Q: The target is a response regulator receiver domain-containing protein from Algoriphagus: MKTYTFLLIEDNEGDVLLMSEALEESGIPFRLIGLQTGQEAIDKINQFDQSELPDLVILDINLPVKNGFEVMREIRNNPKTAALPVMILSTSSNQEDRRKAGQFQPKLFYTKPSDFGEFPALVEAIVSILPKELEK

The starting minibinder is: HSESDEEHIKKSFKKFREKARKLLKEHLEKLEEKYIEAKRKGGKLNEEEIKQLERKYYKDRERNEEYLRNIEEQ

A: Every structure and effect on binding here comes from computation rather than experiment.

Q: Does mutating the binder's phenylalanine 13 to leucine, arginine 63 to tyrosine and glutamate 66 to phenylalanine make it outperform the starting sequence?

A: No, it is predicted to underperform badly. Originally, binder Phe13 rests on target Phe116, Gly117 and Pro120, while binder Arg63 pairs with target Asp15 and hydrogen-bonds to the Pro113 backbone. Binder Glu66 only grazes the target. The mutant cannot be placed reliably, and no single mutation can be blamed.

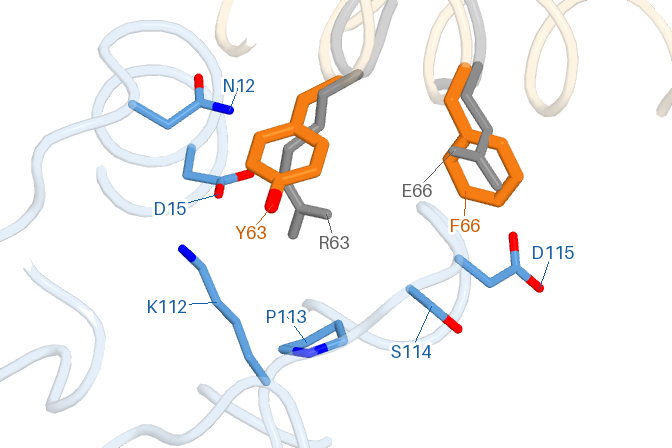
Arginine 63 to tyrosine and glutamate 66 to phenylalanine near target Asp15, Pro113 and Ser114, with old side chains gray, new ones orange and target residues blue. Each close-up shows one of several predicted models, with close polar atoms joined by dashes; the description keeps to bonds found in a majority of the models.

Q: Does a mutant with aspartate 60 to asparagine and asparagine 70 to arginine bind more tightly than the parent sequence?

A: No, less tightly, by prediction. Binder position 60 trades a hydrogen bond to target Asn12 for one to the Glu13 backbone. Binder Arg70 still touches target Asp115 but loses asparagine's hydrogen bond, and forms no salt bridge despite the opposite charges.

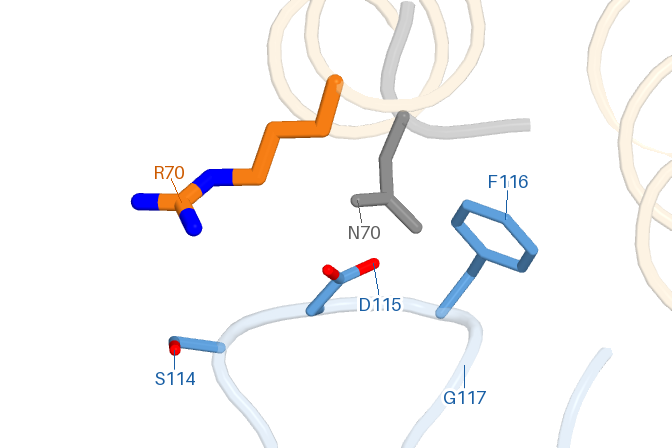
Asparagine 70 to arginine, near target Asp115 and Phe116.

Q: Is phenylalanine 13 to isoleucine with lysine 34 to glutamate a downgrade?

A: Yes, a predicted downgrade. Binder Ile13 loses the aromatic ring's hold on target Phe116, Gly117 and Pro120. Reversing the charge at 34 also removes a salt bridge to target Glu13, so either loss could matter.

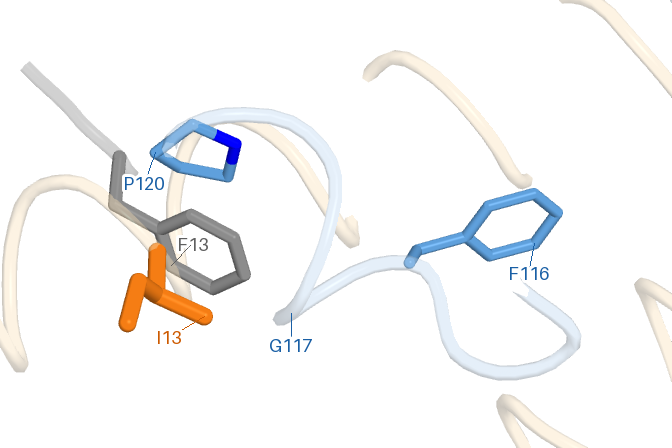
Phenylalanine 13 to isoleucine, beside target Phe116, Gly117 and Pro120.

Q: Does lysine 34 to tyrosine alone damage binding?

A: It does; modelled binding suffers. The neutral ring makes no lasting contact in place of the bridge to target Glu13, which suggests that positive charge matters here. A new bridge from binder Lys19 to target Glu25 does not compensate.

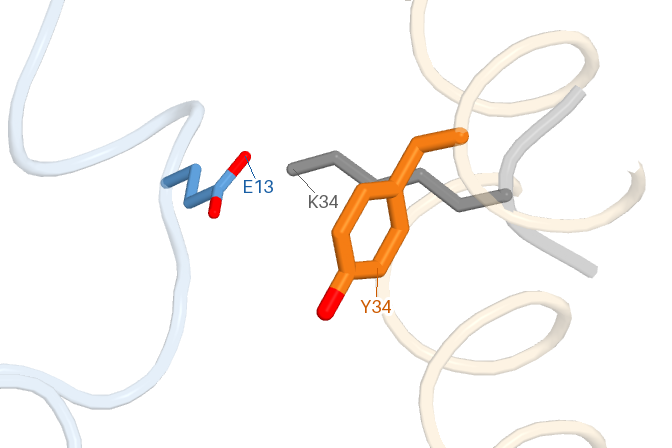
Lysine 34 to tyrosine, with target Glu13.

Q: Does arginine 17 to proline with arginine 63 to leucine improve or worsen binding?

A: It greatly worsens predicted binding. Binder Leu63 touches target Asn12 but cannot replace arginine's polar bonds to Asp15 and Pro113. Binder Pro17 still meets target Phe116, yet proline may distort the first helix, where Phe13 loses part of its packing.

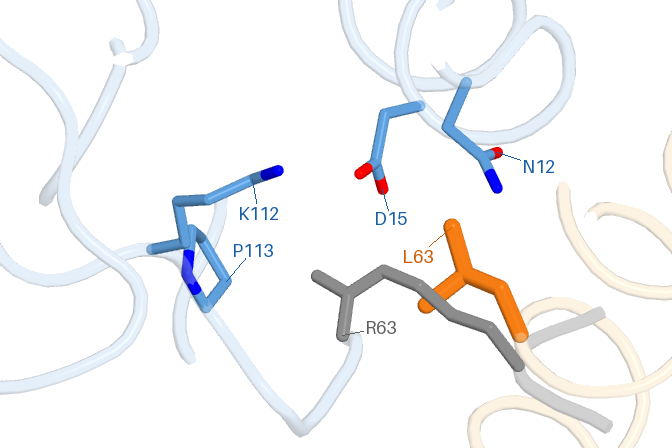
Arginine 63 to leucine, near target Asn12, Asp15 and Pro113.

Q: Does lysine 56 to isoleucine favour or disfavour binding?

A: It strongly disfavours binding in the prediction. Lys56, on the binder's second helix, donates a hydrogen bond to the backbone of target Asp11, which isoleucine's side chain cannot do. The nearby bond from binder Asp60 to target Asn12 also disappears.

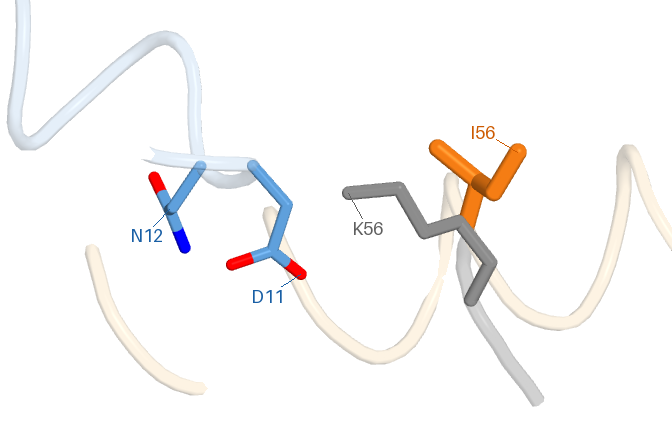
Lysine 56 to isoleucine, beside target Asp11 and Asn12.

Q: Is it correct that lysine 56 to methionine outperforms the parent sequence?

A: No, it is expected to underperform by a wide margin. Methionine is long and unbranched like lysine, yet it too loses contact with target Asp11. The missing ingredient is therefore probably the charged amino group.

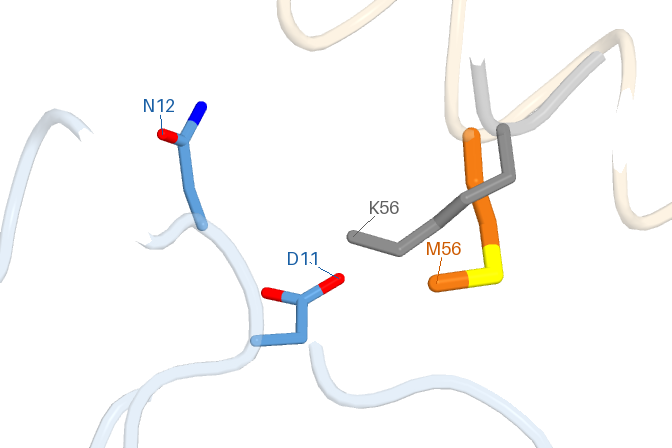
Lysine 56 to methionine, beside target Asp11 and Asn12.

Q: Is binding tighter with phenylalanine 13 to histidine, arginine 17 to methionine and lysine 56 to isoleucine?

A: No, it is computed to be weaker. Binder His13 and Ile56 hold no stable contacts, while Met17 lies against target Phe116 and Gly117. The loss is milder than with Ile56 alone, perhaps because of added contacts, including a hydrogen bond from binder Asn70 to the target's Ser114 backbone.

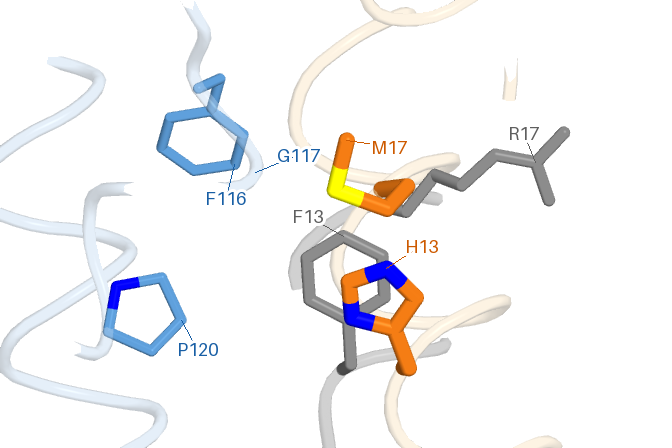
Phenylalanine 13 to histidine and arginine 17 to methionine, near target Phe116, Gly117 and Pro120.

Q: Should phenylalanine 16 to histidine with isoleucine 71 to glutamine count as a downgrade?

A: Yes, a large predicted downgrade. In the parent sequence, Phe16 nestles among target Glu21, Ala22, Glu25, Phe116 and Phe119, and binder Ile71 meets that same Phe116 from the other helix. Making both more polar plausibly weakens a hydrophobic core, though there is no trustworthy bound structure to inspect.

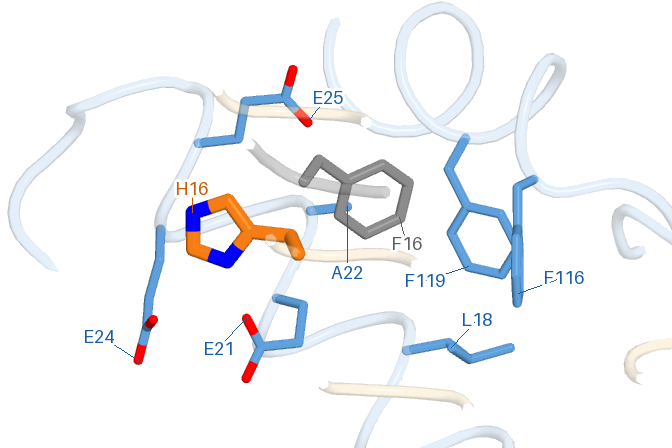
Phenylalanine 16 to histidine, among target Ala22, Phe116 and Phe119.

Q: Assess whether lysine 15 to arginine damages binding.

A: It doesn't; predicted binding improves. Lys15, on the binder's first helix, merely leans on target Glu25, whereas arginine adds a salt bridge, perhaps because its broad guanidinium group reaches the carboxylate more easily. Binder Ser12 also gains a hydrogen bond to that glutamate, although binder Phe16 loses touch with it. This mutant becomes the parent sequence.

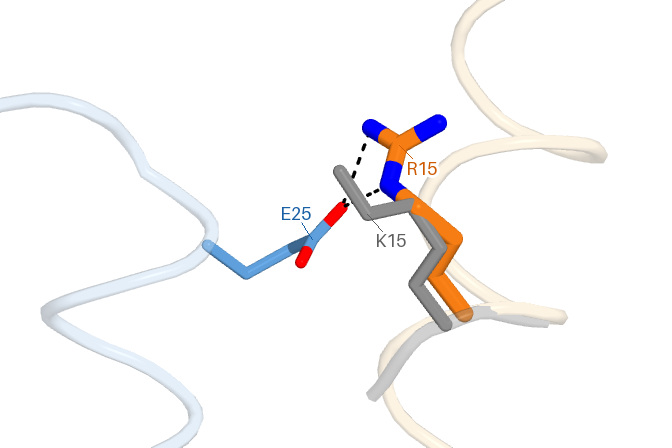
Lysine 15 to arginine, with target Glu25.

Q: Can you tell me whether glutamine 74 to methionine improves or worsens binding?

A: Neither; the prediction looks neutral. The binder's terminal Gln74 only brushes target Asp115 and Phe116. Methionine settles against that phenylalanine, but a contact from a potentially mobile chain end may be worth little. Gln74 stays.

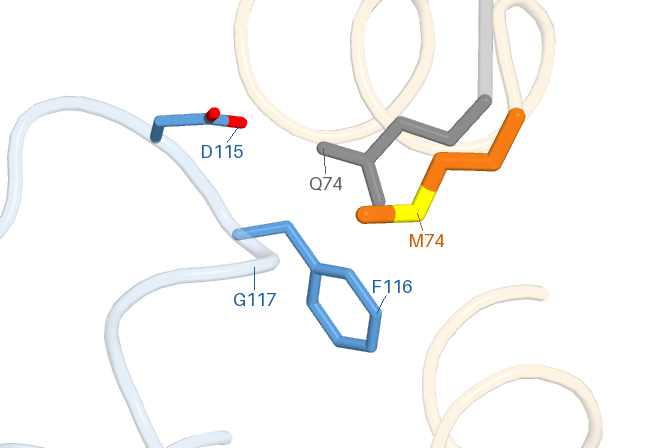
Glutamine 74 to methionine, near target Asp115 and Phe116.

Q: Do phenylalanine 16 to leucine, arginine 17 to tyrosine and glutamine 74 to arginine together favour or disfavour binding?

A: They disfavour it, as modelled. The binder's smaller Leu16 loses target Leu18, Ala22, Phe119 and Pro120, and binder Arg15 loses its salt bridge. Binder Tyr17 keeps the contact with target Phe116 and Arg74 gains a bridge to target Asp115, but these apparently cannot make up the difference.

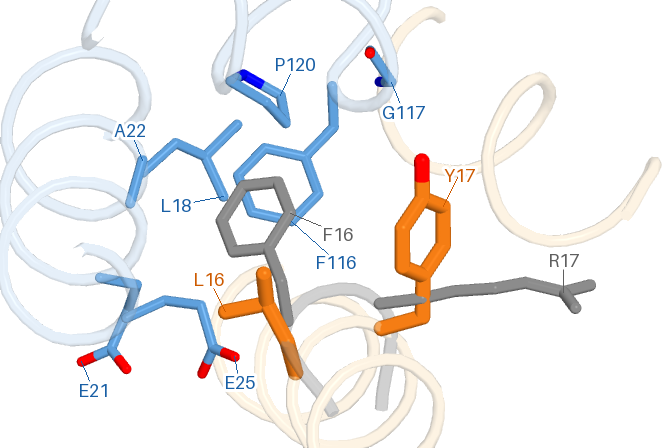
Phenylalanine 16 to leucine and arginine 17 to tyrosine, near target Leu18, Ala22 and Phe116.

Q: Does phenylalanine 16 to tyrosine with asparagine 70 to glutamine outperform the parent sequence?

A: Yes, it is predicted to outperform it. Binder Tyr16 keeps much of the aromatic packing and adds a hydrogen bond to the backbone of target Phe116. Binder Asn70 only rested against that residue, while the longer glutamine bonds to the target backbone at Ser114 and Phe116. Either mutation may drive the gain, and both are carried forward.

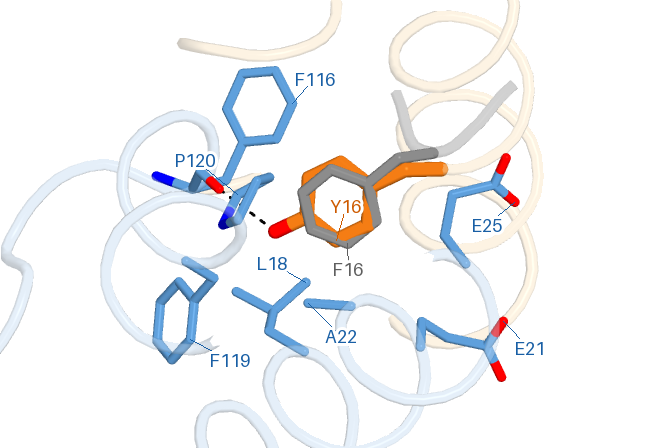
Phenylalanine 16 to tyrosine, among target Ala22, Phe116 and Pro120.

Q: Does a mutant with tyrosine 16 to threonine and lysine 34 to leucine bind more tightly?

A: No, far less tightly in the prediction. No dependable bound arrangement emerges. Threonine is probably too small to replace the ring between target Ala22 and Phe116, and leucine cannot form the salt bridge with target Glu13.

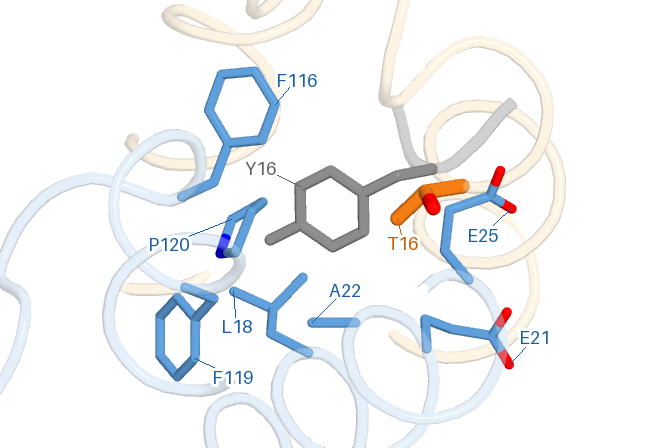
Tyrosine 16 to threonine, overlaid on the parent sequence's pose near target Ala22 and Phe116.

Q: Would lysine 59 to glutamine, tyrosine 67 to glutamate and isoleucine 71 to phenylalanine be a downgrade?

A: Yes, a severe one by computation. Binder Tyr67 hydrogen-bonds to target Asp15 and covers Leu18, Phe116 and Phe119. Glutamate gives up much of this and puts a negative charge beside that aspartate, a likely source of repulsion. Binder Phe71 still meets target Phe116 and position 59 remains marginal, but the whole binder shifts and its Tyr16 loses the backbone bond.

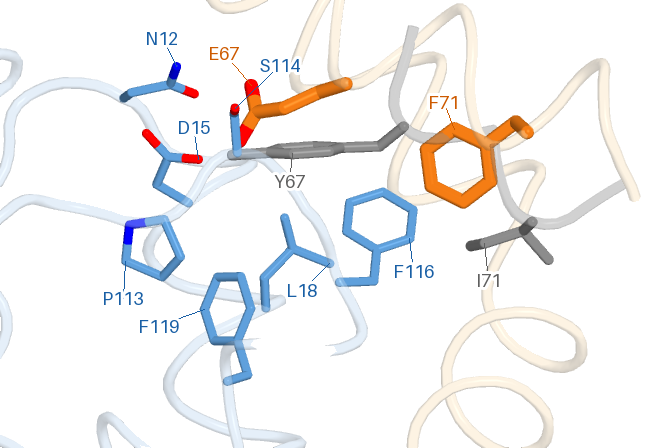
Tyrosine 67 to glutamate and isoleucine 71 to phenylalanine, near target Asp15, Leu18 and Phe116.

Q: Do histidine 27 to leucine, lysine 34 to arginine and lysine 59 to arginine damage binding?

A: They don't; binding is expected to improve. Binder Leu27 lies against target Glu13 and Leu17 as histidine did, and Arg34 preserves the bridge to target Glu13. Binder Arg59 forms a salt bridge with target Asp11, which lysine hardly reached. That is a plausible source of the gain, but it is not isolated, and binder Lys19 also gains a bridge to target Glu25. All three mutations join the parent sequence.

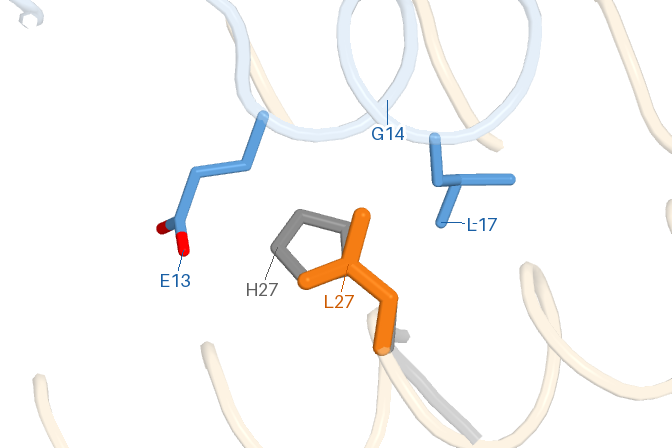
Histidine 27 to leucine, beside target Glu13, Gly14 and Leu17.

Q: Do phenylalanine 13 to tyrosine, alanine 20 to asparagine and lysine 56 to glutamate improve or worsen binding?

A: They sharply worsen predicted binding. With no credible complex, the reasons are inferences. Binder Lys56 now makes both a hydrogen bond and a salt bridge with target Asp11, which glutamate would likely repel. The other mutations add polar groups near hydrophobic target residues, position 13 by Phe116 and position 20 by Leu18.

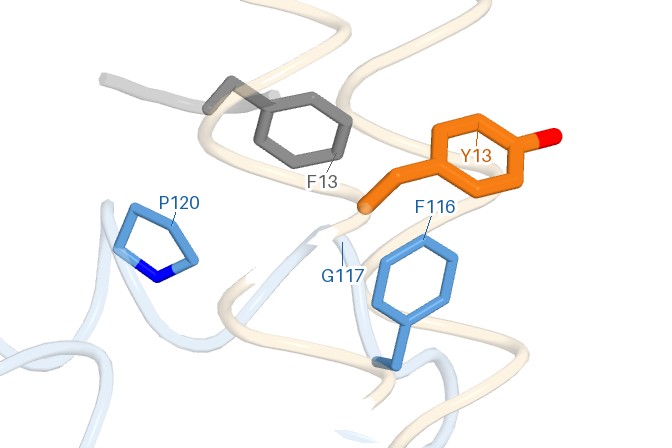
Phenylalanine 13 to tyrosine, overlaid on the parent sequence's pose near target Phe116, Gly117 and Pro120.

Q: Comment on whether lysine 19 to arginine favours or disfavours binding.

A: It is predicted to do neither. Both side chains rest on target Glu21, and the salt bridge moves from target Glu25 to Glu21, apparently an even trade. The binder keeps Lys19.

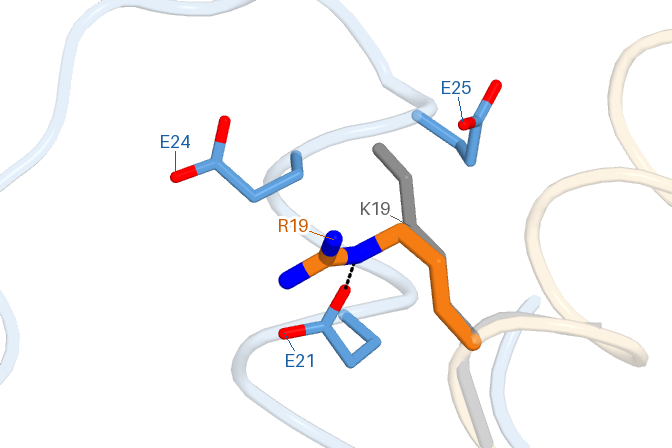
Lysine 19 to arginine, near target Glu21 and Glu25.

Q: Which design comes out best overall?

A: It combines lysine 15 to arginine, phenylalanine 16 to tyrosine, histidine 27 to leucine, lysine 34 to arginine, lysine 59 to arginine and asparagine 70 to glutamine. Its interface is modelled with confidence, and its predicted binding is far better than at the start.

Its sequence is: HSESDEEHIKKSFKRYREKARKLLKELLEKLEERYIEAKRKGGKLNEEEIKQLERKYYRDRERNEEYLRQIEEQ

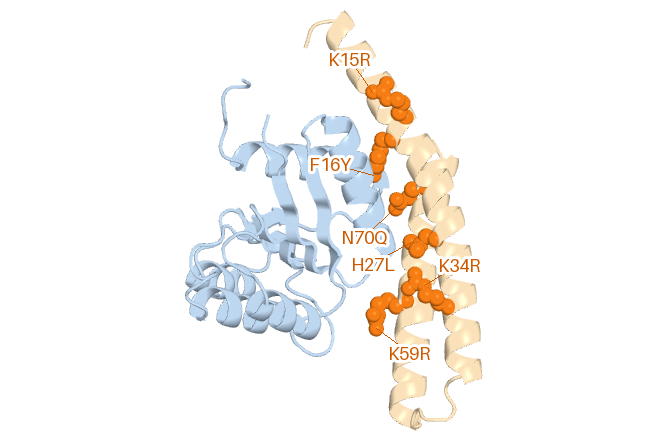
The final complex, with the target pale blue, the binder pale orange and side chains that differ from the start as orange spheres.

Q: What does this target want from a binder?

A: The predictions favour aromatic packing around target Phe116. On the binder, that means phenylalanine at 13, a large ring at 16 and tyrosine at 67, supported by Ile71. Polar groups seem welcome there when they find a partner, as binder Tyr16 and Gln70 do in the target's backbone. These positions change only in combination, so their individual weights are uncertain.

Around that patch, the predictions favour long, positive side chains facing the target's acids: binder Arg15 and Lys19 at target Glu25, lysine or arginine at 34 for target Glu13, Lys56 and Arg59 at target Asp11, and Arg63 at target Asp15. Single mutations make the clearest case for positions 15, 34 and 56.

They argue against shrinking the central rings, removing those positive charges, placing acids opposite target Asp11, Glu13 or Asp15, and probably putting proline within the first helix. An extra contact at the binder's C-terminus appears to offer little.